Researcher: A tryptophan in a loop stands out at this site on the target, a DeoR family transcriptional regulator from Flavonifractor. The binder is a 78-residue minibinder whose first two helices face it.

The target sequence: MPPSERRSEILRLLCKRRHETAINLATEFGVSERTIRNDLVILSCYYPIQVTWGRYGGVAHLPEWFHLENRMLSPKQEILLQKLKTALDGEELQVMNSILAQFALYWEYR

The starting binder: SGNSPEARARRRREANRVFNIFAPITELVAEKYGLSPRQKKQLIAAATRLASRIAAGKLTSRQAGRRFVKEIRRVVAQ

A model of the two together, with the target as the first chain:
């Protein structure tokens, strides 16, 4: 499983479970705890995932108020935005990249 | 107002809405000022704390906005 796809699946699991340990995620994905910790750090740059380090390699929490489906583009919407992006430059391109980075998670692996 | 299921649901929707405003702003700030992943995480963590306080009824969206701007200034100045 590519790292970007694994990170998307971790996010989907957290949206359902609201909390999970790094040890359990490492077991479920067949990777090291270090790999999961790195994934959680990356995801924390974009999503309200908070990790309390310590027992079980750390515990990742996602607040109950956060819902992924309110932020996700459909595959068709993402395809359209990627097409339009090719005609953008400067600040408009930077804004489009921000929109895609935040709302296209289900579609694009990164 | 209050702790009714409807009031809690409204505060949670407002918290989610406000976070969805702050997160794209973090990306714009990060690109403009060349923020590190650590600095981006600091801003997202602040956005998370502010949204959680909105959901708990301890902060308005206007108050959250003012505090987020102050946090942006602090992180950019590091």
């Amino acid at each position: 499983m590519p790292p970007s796809e694994r990170r998307s699946e971790i996010l989907r699991l957290l949206c359902k479970r609201r909390h999970e340990t790094a040890i359990n995620l490492a077991t479920e994905f067949g990777v090291s705890e270090r790999t999961i910790r790195n994934d959680l750090v990356i995801l924390s740059c974009y999503y309200p995932i908070q990790v309390t380090w310590g027992r079980y390699g750390g515990v990742a929490h996602l607040p109950e108020w956060f819902h992924l489906e309110n932020r996700m583009l459909s595959p068709k919407q993402e395809i359209l935005l990627q097409k339009l992006k090719t005609a953008l430059d400067g600040e408009e391109l930077q804004v489009m990249n921000s929109i895609l980075a935040q709302f296209a998670l289900y579609w694009e692996y990164r | 107002s209050g702790n009714s299921p409807e009031a809690r649901a409204r505060r949670r929707r407002e918290a989610n809405r406000v976070f969805n405003i702050f997160a794209p702003i973090t990306e714009l700030v990060a690109e403009k000022y060349g923020l590190s992943p650590r600095q981006k995480k600091q801003l997202i963590a602040a956005a998370t704390r502010l949204a959680s306080r909105i959901a708990a009824g301890k902060l308005t969206s206007r108050q959250a906005g003012r505090r987020f701007v102050k946090e942006i200034r602090r992180v950019v100045a590091q």

Modeller: That tryptophan is target W65, surrounded by binder R12, A15, N16, F19, A51, S52 and A55. A second patch, the target's helical C45 and Y46, meets binder E27, K40, K41 and I44. All structures and binding outcomes here are computed, not measured. Each trial makes swaps in the binder and is compared with the baseline, the best design so far.

Researcher: Trial 1 swaps L to Q at position 28, which has no stable target contact, and A to L at position 51, which rests on target W65. What's the likely effect?

Modeller: Likely no real change in predicted binding, so the baseline stays. The binder shifts, with L51 still on W65 and Q28 making no lasting contact. A leucine apparently fits without adding much.

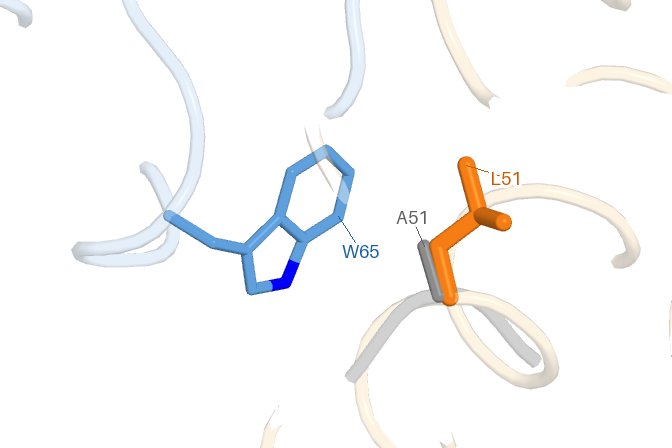
A to L at position 51 beside target W65, with the old side chain gray, the new one orange and the target blue. Here and below, any dashes link polar atoms that lie close in one sampled model; the text counts only contacts that most of the models share.

Researcher: Binder S52 hydrogen-bonds to target W65. Does S to I at position 52 strengthen the binder's hold?

Modeller: No, predicted binding gets weaker. I52 lies against W65 in a shifted pose, but it has no hydroxyl, and nonpolar contact probably cannot make up for the hydrogen bond.

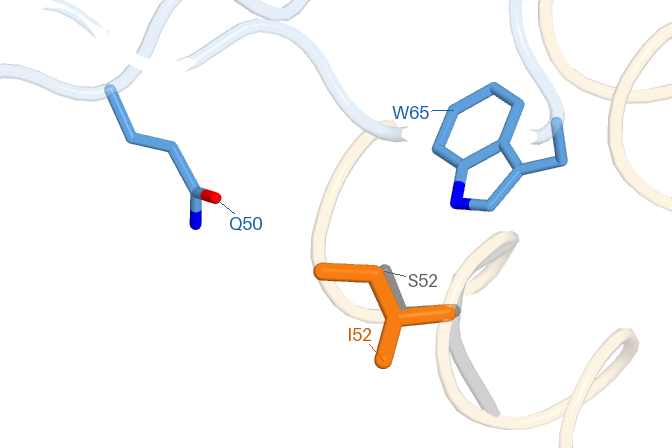
S to I at position 52 near target Q50 and W65, with the old binder overlaid on the new pose.

Researcher: Trial 3 pairs R to N at position 49, off the interface, with A to Y at position 51, on target W65. Which way does binding move?

Modeller: Sharply downward in the prediction, with no reliable placement of the binder. A tyrosine ring may be too bulky beside W65, though the two swaps aren't separated.

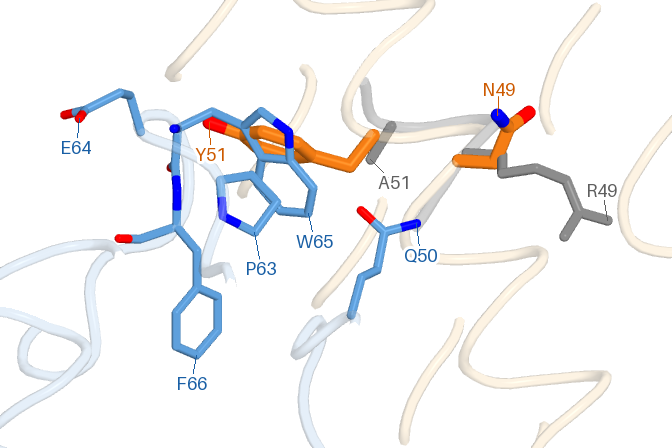
A to Y at position 51 and R to N at position 49, overlaid on the earlier pose near target Q50 and W65.

Researcher: Binder E27 lies against target Y46. Is the variant with E to Q at position 27 worse than the baseline?

Modeller: No, it's predicted to be better, and it becomes the baseline. In an adjusted pose, Q27 keeps Y46 and adds a hydrogen bond to the backbone of target C45. An amide can donate a hydrogen bond where a charged carboxylate cannot, which plausibly explains the gain.

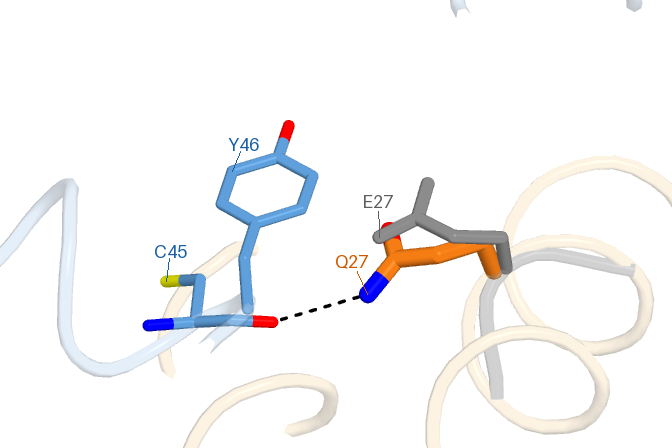
E to Q at position 27 near target C45 and Y46, with the old binder overlaid on the new pose.

Researcher: Binder T48 sits against target P48 and Q50. Is binding worse or better with T to L at position 48?

Modeller: Worse, as modelled. The binder moves, and L48 keeps target P48 but trades Q50 for P63 and W65. The longer side chain may disturb how helix 2 sits.

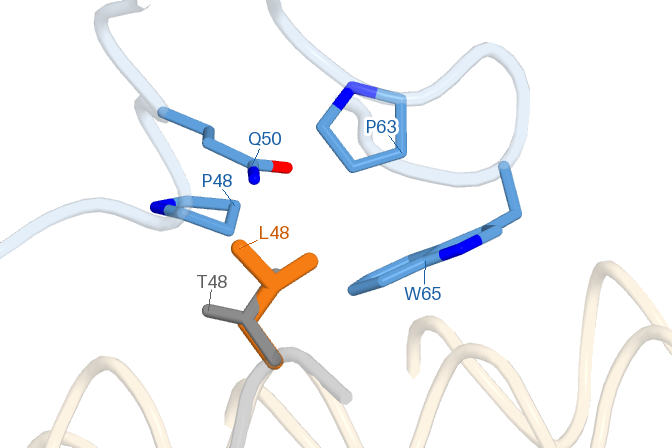
T to L at position 48 among target P48, Q50, P63 and W65.

Researcher: Take S to R at position 52, the hydrogen-bond partner of target W65, with R to A at position 66, off the interface in helix 3. Good idea or bad?

Modeller: Bad; predicted binding drops steeply. The pose changes, R52 only grazes target Q50 and W65, and A66 has no lasting contact. A long, charged side chain probably fits poorly in serine's place, though the other swap may contribute.

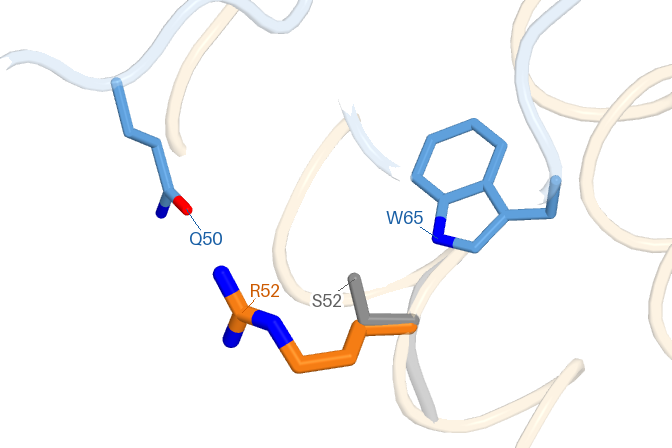
S to R at position 52 near target Q50 and W65, with the old binder overlaid on the new pose.

Researcher: Trial 7 swaps E to R at position 31, which has no regular target partner, and K to E at position 40, which hydrogen-bonds to target Y46. What's the likely effect?

Modeller: A large loss in binding is expected. E40 loses that bond and hardly reaches target C45, while R31 stays unengaged. As the binder shifts, its N16 meets target H67 and its K41 moves from target S44 to C45. A shorter, negative side chain may suit position 40 poorly, but both charges are reversed together.

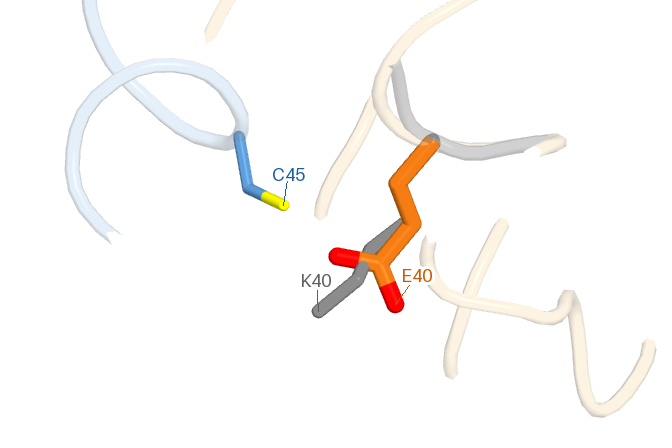
K to E at position 40 near target C45, with the old binder overlaid on the new pose.

Researcher: Do R to E at position 62 and V to Y at position 69 strengthen the hold? Both sit in helix 3, without stable target contacts.

Modeller: No, computed binding stays roughly where it was, and neither is kept. The new residues don't engage the target either, which probably explains the tolerance.

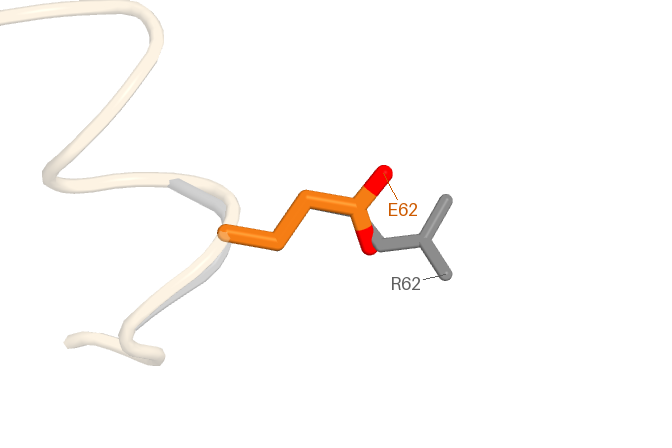
R to E at position 62, with the old binder overlaid on the new pose and no target residue close enough to draw.

Researcher: Binder F19 nestles among target Y47, P48, W65 and F66, while binder V69 is off the interface. With F to I at position 19 and V to W at position 69, which way does binding go?

Modeller: Far downward, by prediction, and no dependable pose emerges. Position 69 tolerates tyrosine in trial 8, so suspicion falls on position 19, where isoleucine probably cannot replace a broad ring among aromatic neighbours. Neither swap is tested alone.

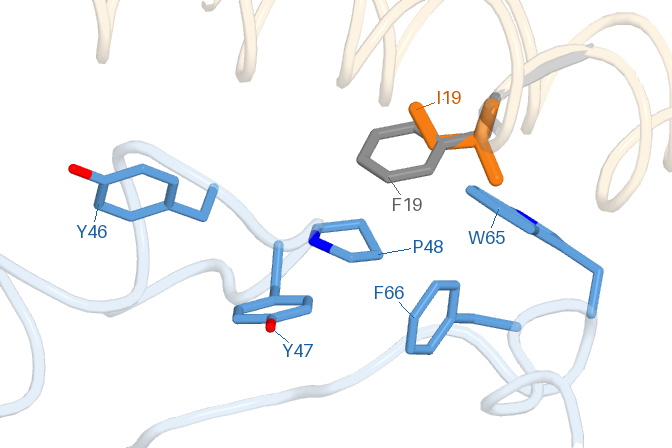
F to I at position 19, overlaid on the earlier pose near target Y47, P48, W65 and F66.

Researcher: K to H at position 40 replaces the lysine that hydrogen-bonds to target Y46. Is that variant worse than the baseline?

Modeller: Yes, predicted to be far worse. H40 bonds to the backbone of target C45 instead, the binder shifts, and its Q27 loses its own bond to that backbone. The short ring seems to gain one interaction at the expense of a better arrangement.

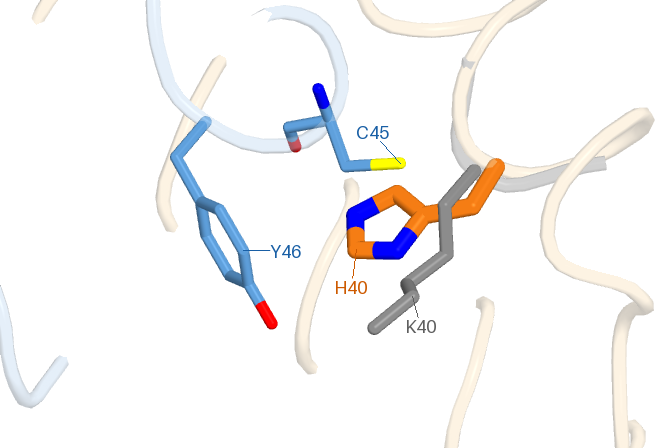
K to H at position 40 beside target C45 and Y46.

Researcher: Is binding worse or better with R to Y at position 17, which lacks a stable contact, plus S to F at position 52, which hydrogen-bonds to target W65?

Modeller: Worse in the prediction. Y17 reaches target Y106, and F52 lies on target P63 and W65. But the hydrogen bond is gone, and in the altered pose binder K41 leaves target S44 and binder A55 leaves W65. The added aromatic contacts apparently don't cover those losses.

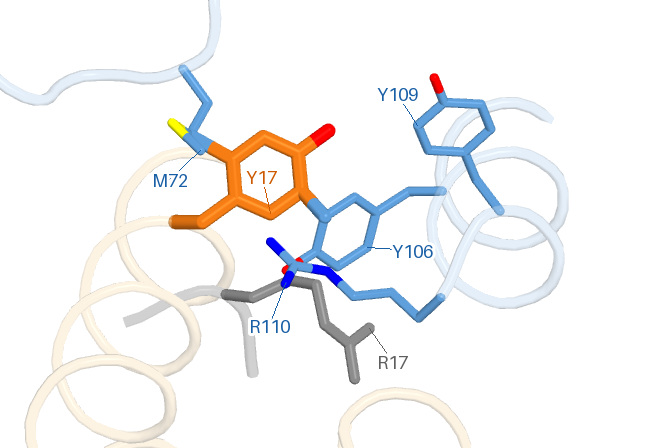
R to Y at position 17 near target M72, Y106, Y109 and R110.

Researcher: Trial 12 has K to S at position 41, which leans on target S44, and S to V at position 52, which bonds to target W65. Good idea or bad?

Modeller: Bad; modelled binding falls a long way. S41 only brushes target S44 and C45, and V52 touches W65 without a hydrogen bond. Weakening both patches at once may explain the size of the drop.

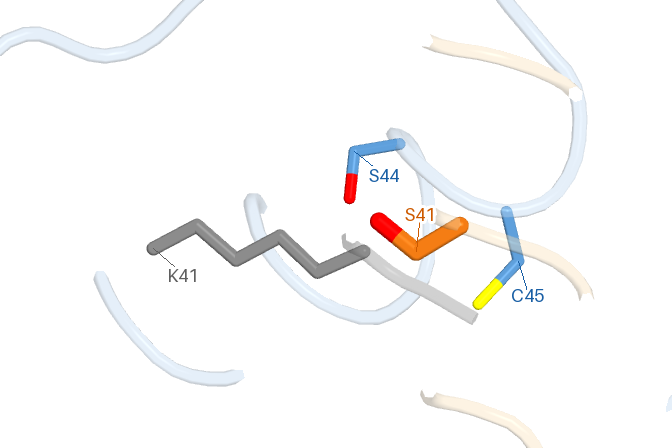
K to S at position 41 beside target S44 and C45.

Researcher: Binder A55 also touches target W65. What's the likely effect of A to Y at position 55?

Modeller: No real change is predicted, so alanine stays. Y55 still touches W65, and binder R12 picks up target H67. There seems to be room for a ring here, but little reward.

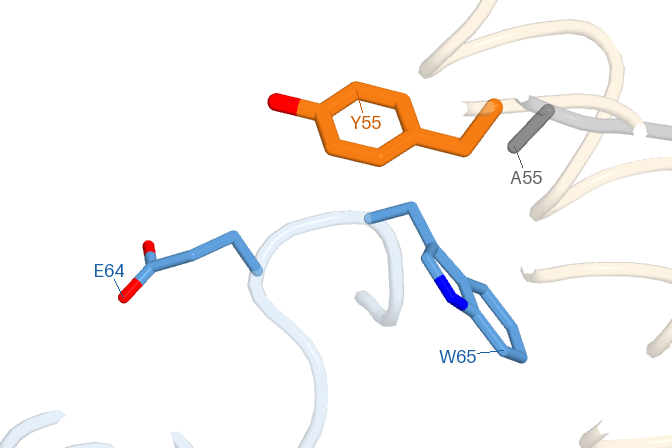
A to Y at position 55 beside target E64 and W65.

Researcher: Binder P37 scarcely reaches target C45, and binder K41 rests on target S44. Do P to I at position 37 and K to R at position 41 strengthen the hold?

Modeller: Yes, predicted binding strengthens, and both join the baseline. I37 settles on C45, while R41 contacts target V41 and C45 and hydrogen-bonds to S44. The pose shifts and binder K40 loses its bond to target Y46, so that bond isn't indispensable. Fuller coverage of the target helix probably outweighs it, though neither swap can take the credit alone.

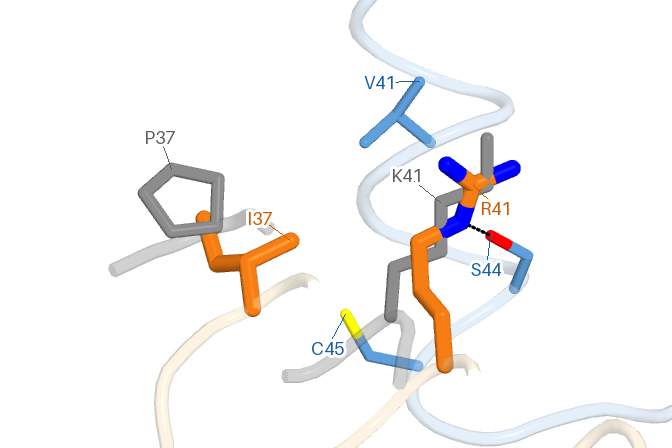
K to R at position 41 and P to I at position 37 beside target V41, S44 and C45.

Researcher: For T to I at position 48, where the threonine meets target P48 and Q50, what is the direction of any change?

Modeller: Steeply downward, as computed. I48 keeps both partners, but binder K40 loses target C45 and binder I44 loses target Y46. Since leucine also fares poorly, this position may need threonine's small size or its hydroxyl.

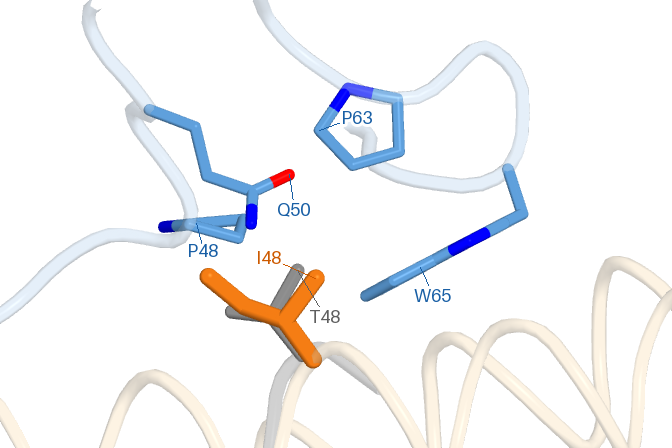
T to I at position 48 among target P48, Q50, P63 and W65.

Researcher: Trial 16 combines T to I at position 48, on target P48 and Q50, with S to L at position 52, bonded to target W65. Is it worse than the baseline?

Modeller: Yes, far worse by prediction, with no trustworthy pose to read contacts from. The isoleucine is damaging by itself, and removing the serine hydroxyl probably adds to the harm.

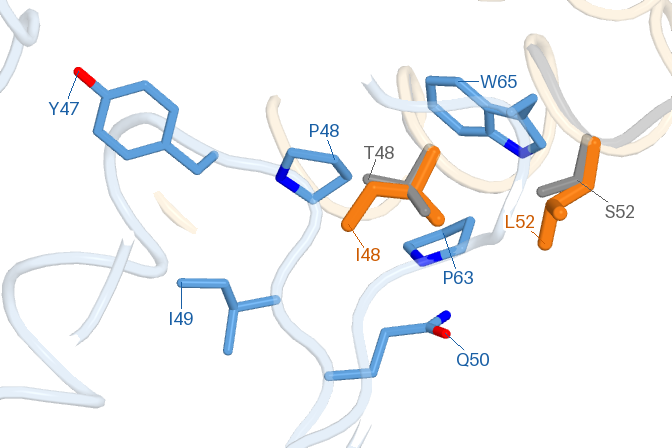
T to I at position 48 and S to L at position 52, overlaid on the earlier pose near target P48, Q50 and W65.

Researcher: Binder R12 lies on target W65. Binder N16 now touches target W65 and F66, and hydrogen-bonds to target E69 and the H67 backbone. Is binding worse or better with R to P at position 12 and N to M at position 16?

Modeller: Better, the prediction says, and both are carried forward. P12 only skims W65, and M16 rests on H67 without those hydrogen bonds. Methionine may offer useful nonpolar packing, but the contacts don't really explain the gain.

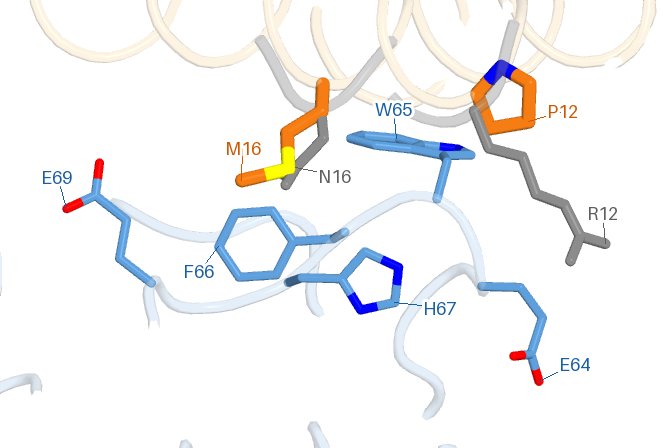
N to M at position 16 and R to P at position 12 near target W65, F66, H67 and E69.

Researcher: A to T at position 51, where the alanine sits on target W65: good idea or bad?

Modeller: Bad; expected binding drops. T51 still touches W65, but the binder moves. Leucine is tolerated in trial 1, so threonine's polarity or its branching next to the backbone is a likelier cause than size.

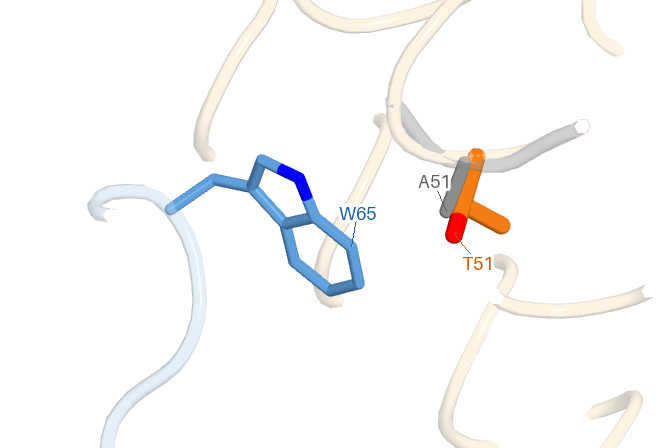
A to T at position 51 beside target W65, with the old binder overlaid on the new pose.

Researcher: Binder Q27 bonds to the backbone of target C45 and touches Y46, while binder R41 lies on target V41 and C45. What's the likely effect of Q to F at position 27 with R to L at position 41?

Modeller: A large predicted loss. F27 keeps Y46 but cannot make the hydrogen bond, and L41 meets target S44 and C45. In the shifted pose, binder K40 and I44 lose target C45 and Y46 respectively. This patch seems to need polar groups as well as packing, though the swaps aren't separated.

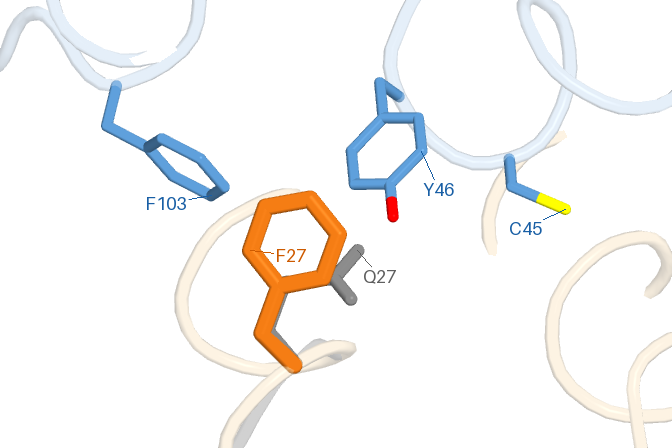
Q to F at position 27 near target C45, Y46 and F103, with the old binder overlaid on the new pose.

Researcher: Which design is best overall?

Modeller: The one from trial 17, predicted to bind far better than the start, with a confidently modelled interface. It carries R to P at position 12, N to M at position 16, E to Q at position 27, P to I at position 37 and K to R at position 41.

Its sequence: SGNSPEARARRPREAMRVFNIFAPITQLVAEKYGLSIRQKRQLIAAATRLASRIAAGKLTSRQAGRRFVKEIRRVVAQ

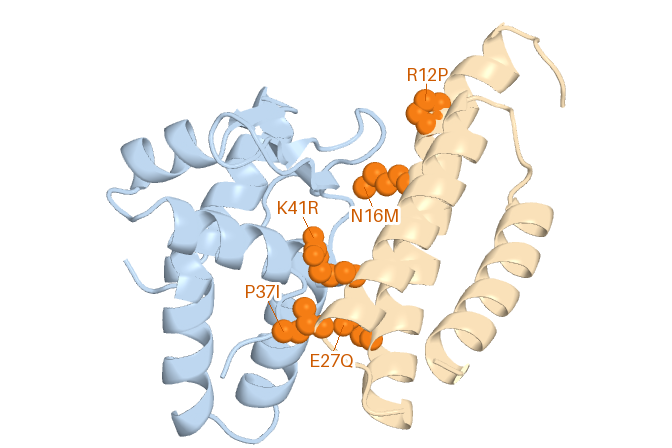
The whole final complex, with the target pale blue, the binder pale orange and side chains that differ from the start as orange spheres.

Researcher: So what does this target want from a binder?

Modeller: Around target W65 and P48, the predictions favor the binder's aromatic F19, a small T48 and an S52 that hydrogen-bonds to the tryptophan. Alanines at binder positions 15, 51 and 55 complete that surface. Binder P12 and M16 are favored as a pair, with the methionine on target H67.

At target C45 and Y46, they favor an amide at binder position 27 to bond with the backbone, lysine at 40, and the I37 and R41 pair along the target helix, with binder I44 supplying nonpolar packing.

They argue against larger nonpolar residues at binder positions 48 and 52, threonine at 51 and histidine at 40. Paired swaps also cast doubt on losing the ring at 19, tyrosine at 51, glutamate at 40, phenylalanine at 27 and shorter side chains at 41. Extra bulk at 55 and the swaps in helix 3 show no predicted benefit.